# An antibody Fv against a Paenibacillus monooxygenase

A methionine just beyond a glycine-rich loop marked the site on the target, an antibiotic biosynthesis monooxygenase from Paenibacillus. Charged residues flanked it, and a nearby helix added further methionines. All structures and effects on binding described here were computed, not measured.

Target sequence: MYIAVNTIEVPNPKQMVEMFRMQAPNMKELEGFLGLDVWTDETAIKVITKWENKEAFEAYTQSDVFKRSHGGHGGKEMKPKAQLSYFEGETLI

Starting Fv: VH: EVQLVESGGGLVQPGGSLRLSCAASGFTFSDSVANWVRQAPGKGLEWVGQIYGSFMNYTTHYAESVKGRFTISRDDSKNSLYLQMNSLKTEDTAVYYCARTFYLDPDEDYWGQGTTVTVSS VL: DIVMTQTPLSLSVTPGQPASISCKSSQSLVDDDGDNYLNWVLQKPGQSPQRLIYEASNRDSGVPDRFSGSGSGTDFTLKISRVEAEDVGVYYCMQSYEGRTFGQGTKLEIK

Backbone model:
């Protein structure tokens, strides 16, 4: 499977979990979507999306769902520092 | 339904104080950026200030014309936004609107109906 | 600190005809990712303001497709392809790059 990790640095990462929970249902109907997890520590939230393959992820980045969740942030000062990383992954158990 | 309702407007003398409230219903305030915008009689819109949610430690920013006199706060448990106005001047006379945008859904923007503040002797 | 200048300040338009409003900022509103922090807001007579366009060209939900925004950096344009009677009001550009600043407004009237 193909895994995309978006690491977003904000002062209170745990306070963003509900925002992603509210948006998560929009992902369920995307072709090749396997799951969404969020992980937090003191400085960042990691938004982990899992896909059947890279092509499914690339199709997602061109979708209306992606554009709505990645355009505009109420202002430039709200645009978080983010880093994308990509992995091939396997679920072992 | 999503609604924003401002309250607390009224008549006050120069040098006085007033506290405005903005109550949200039909959505949770905690995932949004909130703004106060005002409009003097017969004039255009003027931004007053903004407050971020808890994910940004409720950071505030103010227009220069109100800095040091006005304080924006929020109470997410009451789904409410506040504007404390001190040392009021006649030029603060306006209709005051609260407005908000969701952080992760920028194509939705909501404005209240406004509350009128009149600063006059 | 960012100054927003609108032209014209007043428009009188025959129904069914196009309208165009220009907005210029005193500094660039584009970030390193190419996002433009320019918005268009309409206030109809006797109503609260409502946003029409965010990030220079994206229509808010429920905004008719006869409204379009364009431009980048310091120069932005709002176009209405065919003006209708319900479009009457005052149109503001607003920067959201650093704080918020409105232009002076453009009053649109029907001839």
């Amino acid at each position: 499977m193909y895994i995309a990790v978006n690491t977003i640095e904000v002062p209170n990462p745990k306070q963003m979990v509900e925002m992603f929970r509210m948006q998560a249902p929009n992902m369920k109907e995307l072709e090749g979507f396997l799951g969404l997890d969020v992980w937090t520590d003191e400085t960042a939230i990691k938004v982990i999306t899992k896909w059947e393959n890279k092509e499914a992820f690339e199709a997602y980045t061109q979708s209306d769902v992606f554009k709505r969740s990645h355009g505009g942030h109420g202002g430039k000062e709200m645009k978080p520092k983010a880093q994308l990383s990509y992995f091939e992954g396997e679920t072992l158990i | 339904e999503v609604q924003l309702v401002e309250s607390g407007g009224g008549l006050v003398q120069p040098g006085g104080s007033l506290r405005l409230s903005c109550a949200a219903s039909g959505f949770t305030f905690s995932d949004s950026v909130a703004n106060w915008v005002r409009q003097a009689p017969g004039k255009g819109l003027e931004w007053v200030g903004q407050i971020y949610g808890s994910f940004m430690n409720y950071t505030t920013h103010y227009a220069e014309s109100v800095k040091g006199r006005f304080t924006i706060s929020r109470d997410d448990s009451k789904n409410s936004l506040y504007l404390q106005m001190n040392s009021l001047k006649t030029e603060d006379t306006a209709v005051y609107y609260c407005a908000r945008t969701f952080y992760l859904d920028p194509d939705e923007d909501y404005w209240g109906q406004g509350t009128t503040v009149t600063v006059s002797s | 600190d960012i100054v927003m200048t609108q032209t014209p300040l007043s428009l009188s338009v025959t129904p069914g005809q196009p309208a165009s409003i220009s907005c210029k900022s005193s500094q660039s509103l584009v970030d390193d990712d190419g996002d433009n922090y320019l918005n268009w807001v309409l206030q109809k007579p006797g109503q609260s303001p409502q946003r029409l366009i965010y990030e220079a060209s994206n229509r808010d939900s429920g905004v008719p497709d006869r409204f379009s925004g364009s431009g980048s950096g310091t120069d932005f344009t709002l176009k209405i392809s065919r003006v209708e009677a319900e479009d009457v009001g005052v149109y503001y550009c607003m920067q959201s790059y650093e704080g918020r600043t409105f232009g002076q407004g453009t009053k649109l009237e029907i001839k």

H: and L: mark the binder's heavy and light chains, and unprefixed residues, such as that methionine, M78, belong to the target. Numbering is sequential along each chain rather than following an antibody scheme.

## The heavy-chain loops around R68 and M78

Design 1, H:P106→E in CDR-H3, left predicted affinity about the same. The proline had rested against R68, G71 and G72, whereas the glutamate only grazed R68 and formed no salt bridge despite its opposite charge. The starting Fv remained the working design.

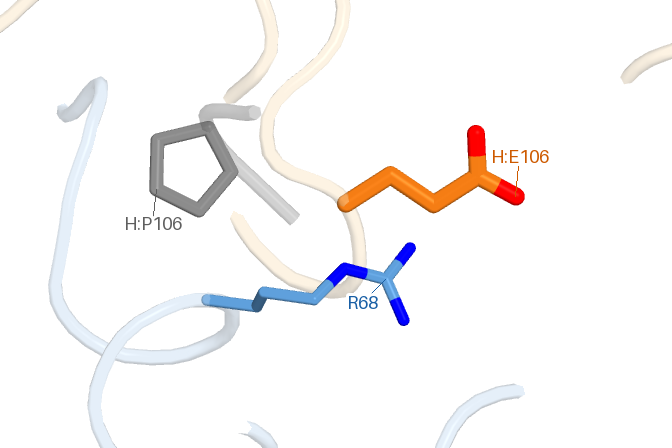
H:P106→E beside R68, with the old binder laid onto the new pose, the old side chain gray, the new one orange and target residues blue. In every panel, a dashed line is a polar contact in that particular model; some don't hold up in repeat predictions, and the text doesn't count them.

Design 2, H:Y52→R + H:Y103→A, was predicted to bind about as tightly as the start and was set aside. In CDR-H2, arginine stayed against E77 but lost the tyrosine's hydrogen bond to it and its contact with M78. In CDR-H3, alanine gave up packing against M19 and M78 and a hydrogen bond to the M78 backbone. Neither ring appeared indispensable in this background.

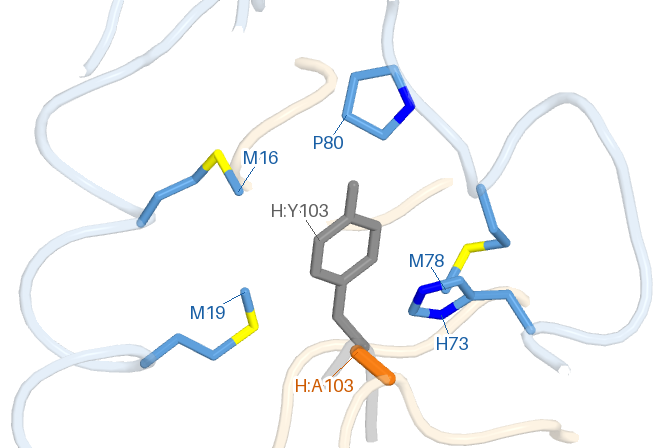
H:Y103→A with M16, M19, H73, M78 and P80.

Design 3 combined H:L104→I + H:P106→S, with no clear change in predicted affinity. Isoleucine preserved the leucine's contacts with M19, F20 and Q23 and added a backbone hydrogen bond with S69. Serine traded some proline packing for hydrogen bonds to the backbone of R68, H70 and G71. Such bonds may only have repaid the cost of displacing water. The pair was not kept.

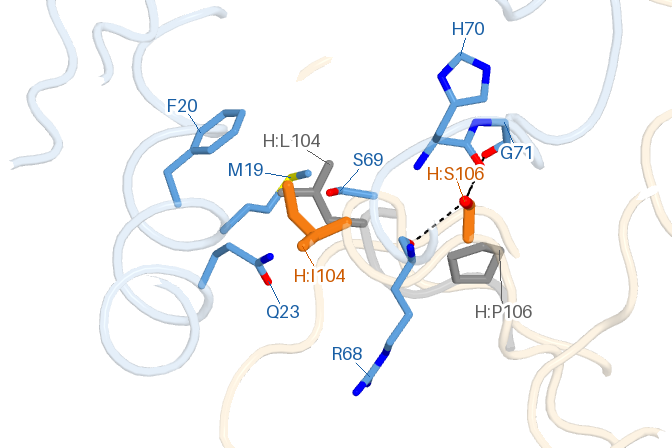
H:L104→I + H:P106→S with M19, F20, Q23 and R68 through G71.

## The light chain along the glycine-rich loop

Design 4, L:Y37→E in CDR-L1, was predicted neither to stabilize nor to destabilize the complex. The tyrosine had lain against G75 and K76; glutamate touched G74 and G75 and formed a salt bridge with K79. That lysine already paired with L:D31, L:D33 and L:D35, so another acid may have added little. L:E98 also came close to the like-charged E77.

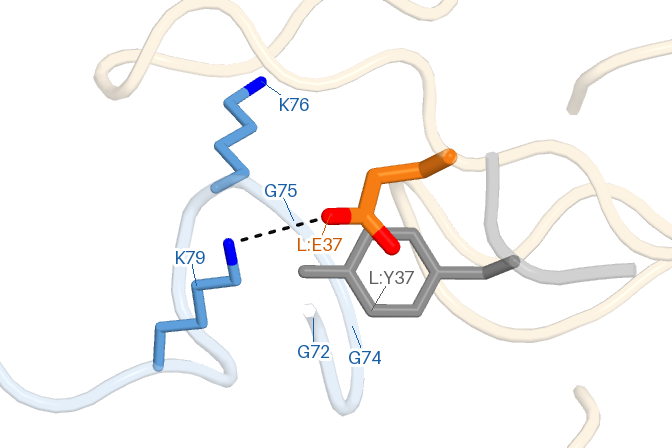
L:Y37→E with G72, G74, G75, K76 and K79.

With L:R100→T in CDR-L3, design 5 showed essentially unchanged predicted affinity. The arginine had made a salt bridge with E77 and a hydrogen bond to the G74 backbone, while threonine had no lasting contact with the target.

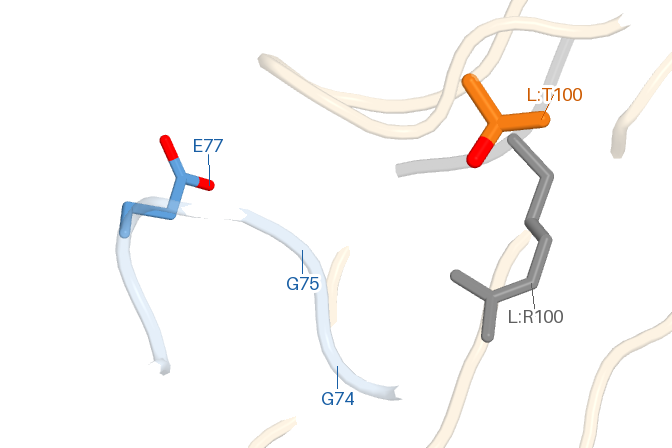
L:R100→T with G74, G75 and E77.

Design 6 reversed the charge with L:R100→D, and predicted affinity again held level. Aspartate made no steady contact, although H:H61 gained a hydrogen bond to E77 and L:E98 approached the same acid. Both replacements suggested that the arginine's salt bridge contributed little net stability. None of these light-chain mutations was carried forward.

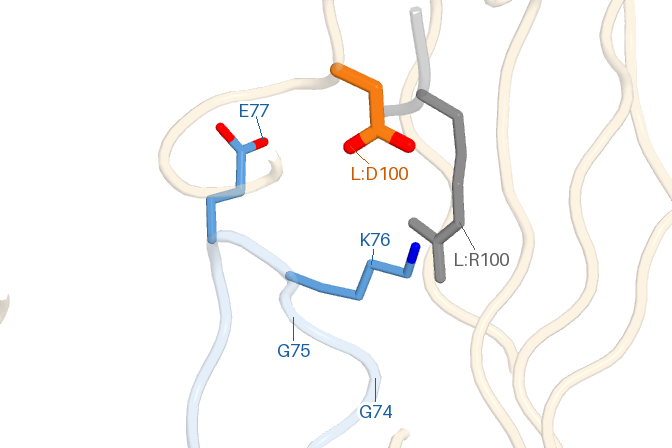
L:R100→D with G74 through E77.

## CDR-H2 at N12 and the methionine-rich helix

Design 7, H:F55→D, was predicted to bind more weakly and was dropped. The phenylalanine had nestled among V10, Q15, M16 and M19. Aspartate retained the backbone hydrogen bond with N12 but packed only against M16. The likely cost was exchanging a broad nonpolar ring for a charge on a largely hydrophobic surface.

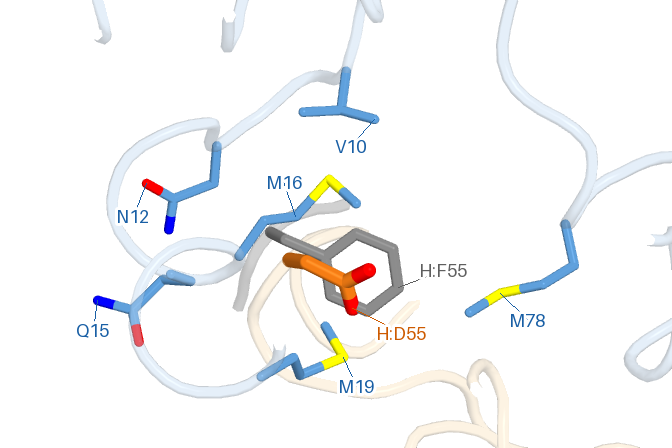
H:F55→D with V10, N12, Q15, M16, M19 and M78.

Design 8 introduced H:G53→A, and predicted affinity increased. Neither residue touched the target consistently, so direct contacts did not explain the gain. Alanine permits fewer backbone conformations than glycine and may have steadied the loop. This became the working design.

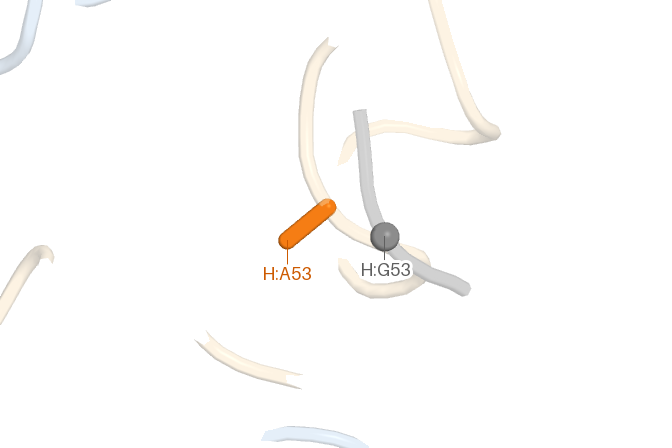
H:G53→A, with no target residue near enough to be drawn.

In design 9, H:S54→A made no appreciable difference to predicted affinity and was not retained. The serine's hydrogen bonds with N12 and Q15 gave way to simple packing against Q15, suggesting that the hydroxyl was dispensable.

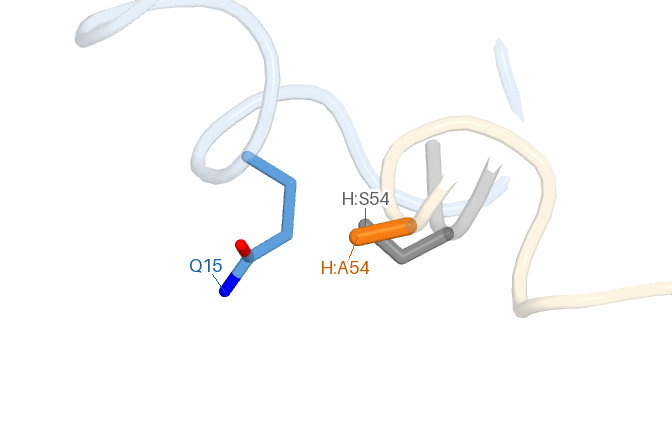
H:S54→A beside Q15.

Design 10, H:F55→Y, was predicted to bind about as well as the working design. Tyrosine no longer packed against Q15 but still covered V10, M16 and M19 and kept the backbone bond with N12. Set beside the aspartate result, this pointed to the aromatic ring as the useful feature. Phenylalanine stayed.

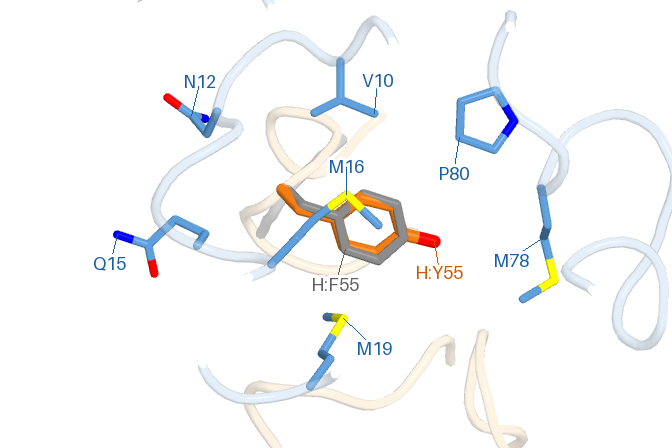
H:F55→Y with V10, N12, Q15, M16, M19, M78 and P80.

H:N57→P, in design 11, was predicted to destabilize the complex and was discarded. Proline kept the asparagine's contact with P11 but lost its hydrogen bond to N12. Either that loss or the constraint proline places on a loop backbone could have been responsible.

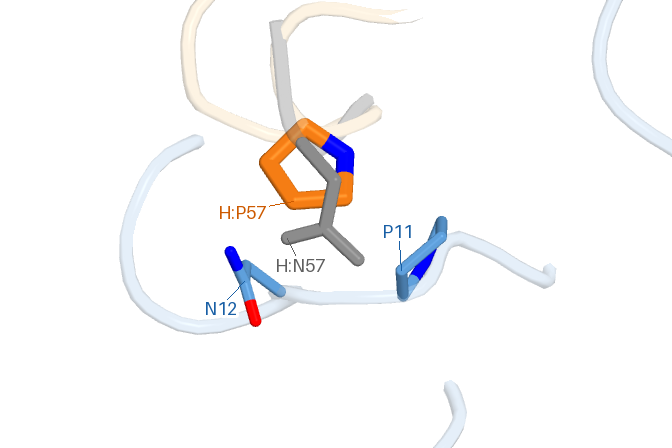
H:N57→P with P11 and N12.

## The heavy chain around H73 and R68

Design 12 carried H:Y103→D + H:D105→N, and predicted affinity decreased. In the working design's model, the tyrosine lay against M16, H73 and P80; aspartate merely brushed H73 and G74. H:105 made only glancing contacts before and after, and H:L104 lost touch with F20. Since alanine at H:103 had been tolerated in design 2, a charge near nonpolar residues was a plausible cause, though neither mutation was tested alone. Both were dropped.

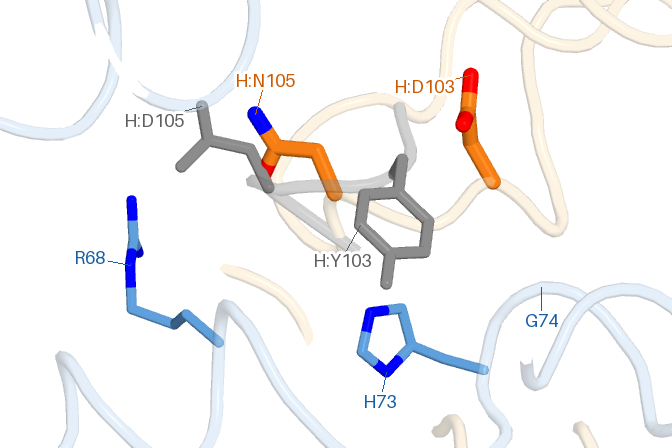
H:Y103→D + H:D105→N with R68, H73 and G74, the old binder laid onto the new pose.

Design 13, H:Y52→L + H:P106→A, was predicted to bind more tightly. Leucine contacted both E77 and M78, where the working design's tyrosine had reached only M78. Alanine replaced the proline's packing against R68 with a backbone hydrogen bond to it and a contact with H73. H:A53 and H:F55 also closed in on M78, while H:Q50 moved its hydrogen bond from G74 to E77. A snugger hydrophobic enclosure of M78 may have helped, but the gain could not be assigned to either mutation. Both joined H:A53 in the working design.

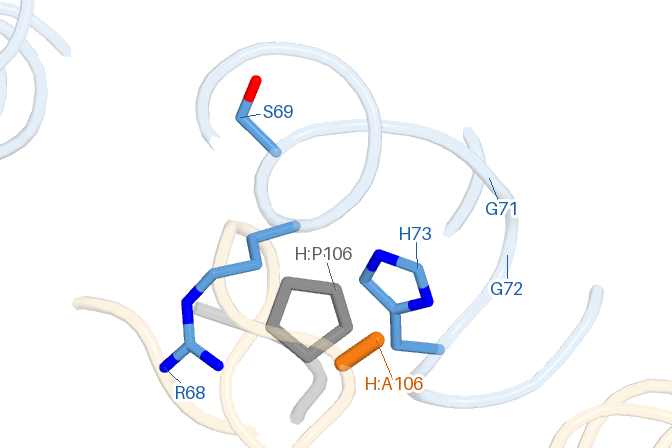
H:P106→A with R68, S69, G71, G72 and H73.

In design 14, H:D105→R was predicted to stabilize the complex. The aspartate had formed a salt bridge with R68, whereas arginine lay along Q23 and R68, bringing like charges together. However, H:E108 now paired with R68. The longer side chain probably added packing while a neighboring acid offset the repulsion. This became the working design.

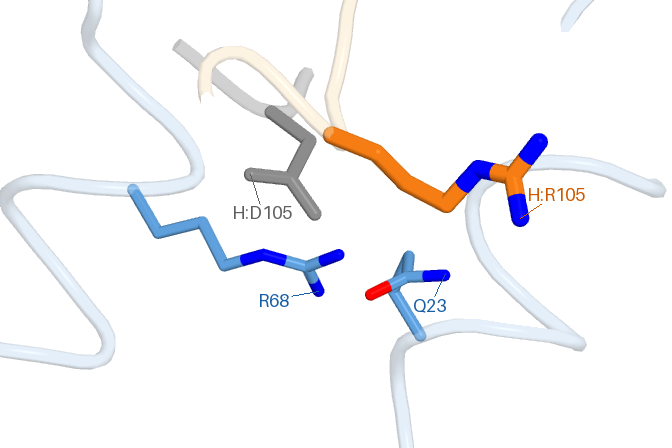
H:D105→R with Q23 and R68.

## The light chain at K76

Design 15, L:Y97→E in CDR-L3, left predicted affinity much as it was and was not adopted. Glutamate kept the tyrosine's contact with K76 and added a salt bridge to it, while L:D31 lost its packing against that lysine. Water competes strongly for charged groups, which may explain why the new pairing brought no clear benefit.

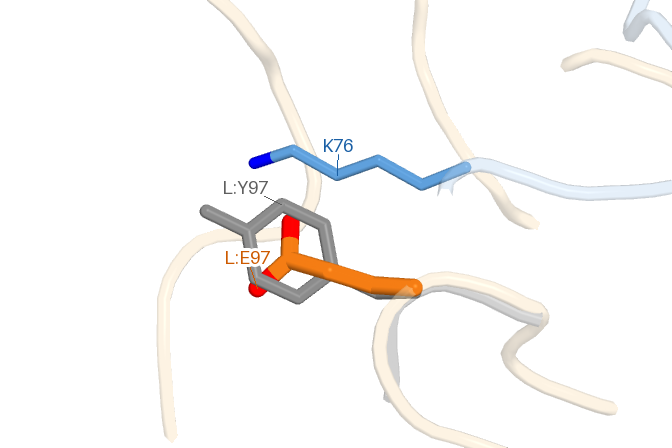
L:Y97→E beside K76.

Design 16, L:Y37→W + L:R100→L, was predicted to bind more weakly and was not kept. Tryptophan maintained the contacts with G75 and K76 and also reached K79, while leucine lost the arginine's hydrogen bond to the G74 backbone. Earlier replacements of L:R100 had been tolerated, so the larger ring may have crowded the charged cluster at K79. Those tests used other residues in another background, however, and leucine could not be ruled out.

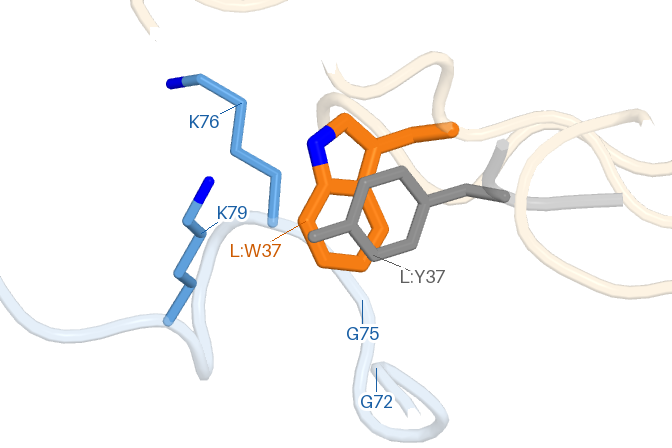
L:Y37→W with G72, G75, K76 and K79.

## The interface as a whole

Design 14 ranked highest in the series. It carried H:Y52→L + H:G53→A + H:D105→R + H:P106→A and was predicted to bind far more tightly than the start, with a confidently modelled interface.

Final Fv: VH: EVQLVESGGGLVQPGGSLRLSCAASGFTFSDSVANWVRQAPGKGLEWVGQILASFMNYTTHYAESVKGRFTISRDDSKNSLYLQMNSLKTEDTAVYYCARTFYLRADEDYWGQGTTVTVSS VL: DIVMTQTPLSLSVTPGQPASISCKSSQSLVDDDGDNYLNWVLQKPGQSPQRLIYEASNRDSGVPDRFSGSGSGTDFTLKISRVEAEDVGVYYCMQSYEGRTFGQGTKLEIK

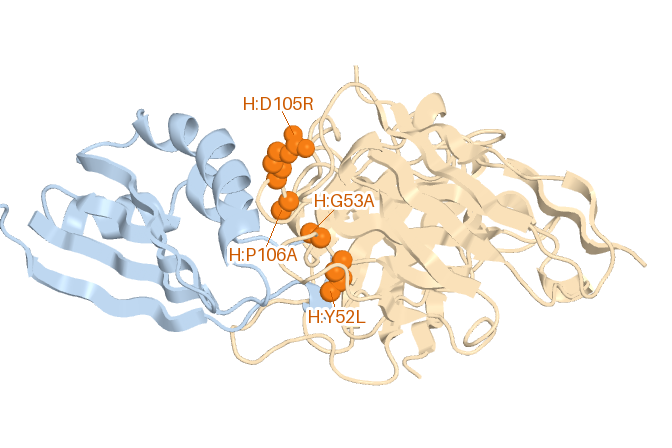
The whole final complex, with the target pale blue, the binder pale orange and side chains that differ from the start as orange spheres.

The predictions favored nonpolar cover for the target's methionines: an aromatic ring at H:55 over V10, M16 and M19, and alanine at H:53 near M78. Leucine at H:52 was favored together with alanine at H:106. In CDR-H3, the best model placed tyrosine at H:103 against M16, H73 and P80, and an aliphatic side chain at H:104 against M19 and F20. Arginine was preferred to aspartate at H:105, with H:D107 and H:E108 pairing with R68.

The CDR-L1 aspartates supplied salt bridges to K79, although their importance went untested. Adding or removing other light-chain salt bridges generally changed predicted affinity little. The predictions argued against aspartate at H:55, proline at H:57, and the combinations H:Y103→D + H:D105→N and L:Y37→W + L:R100→L.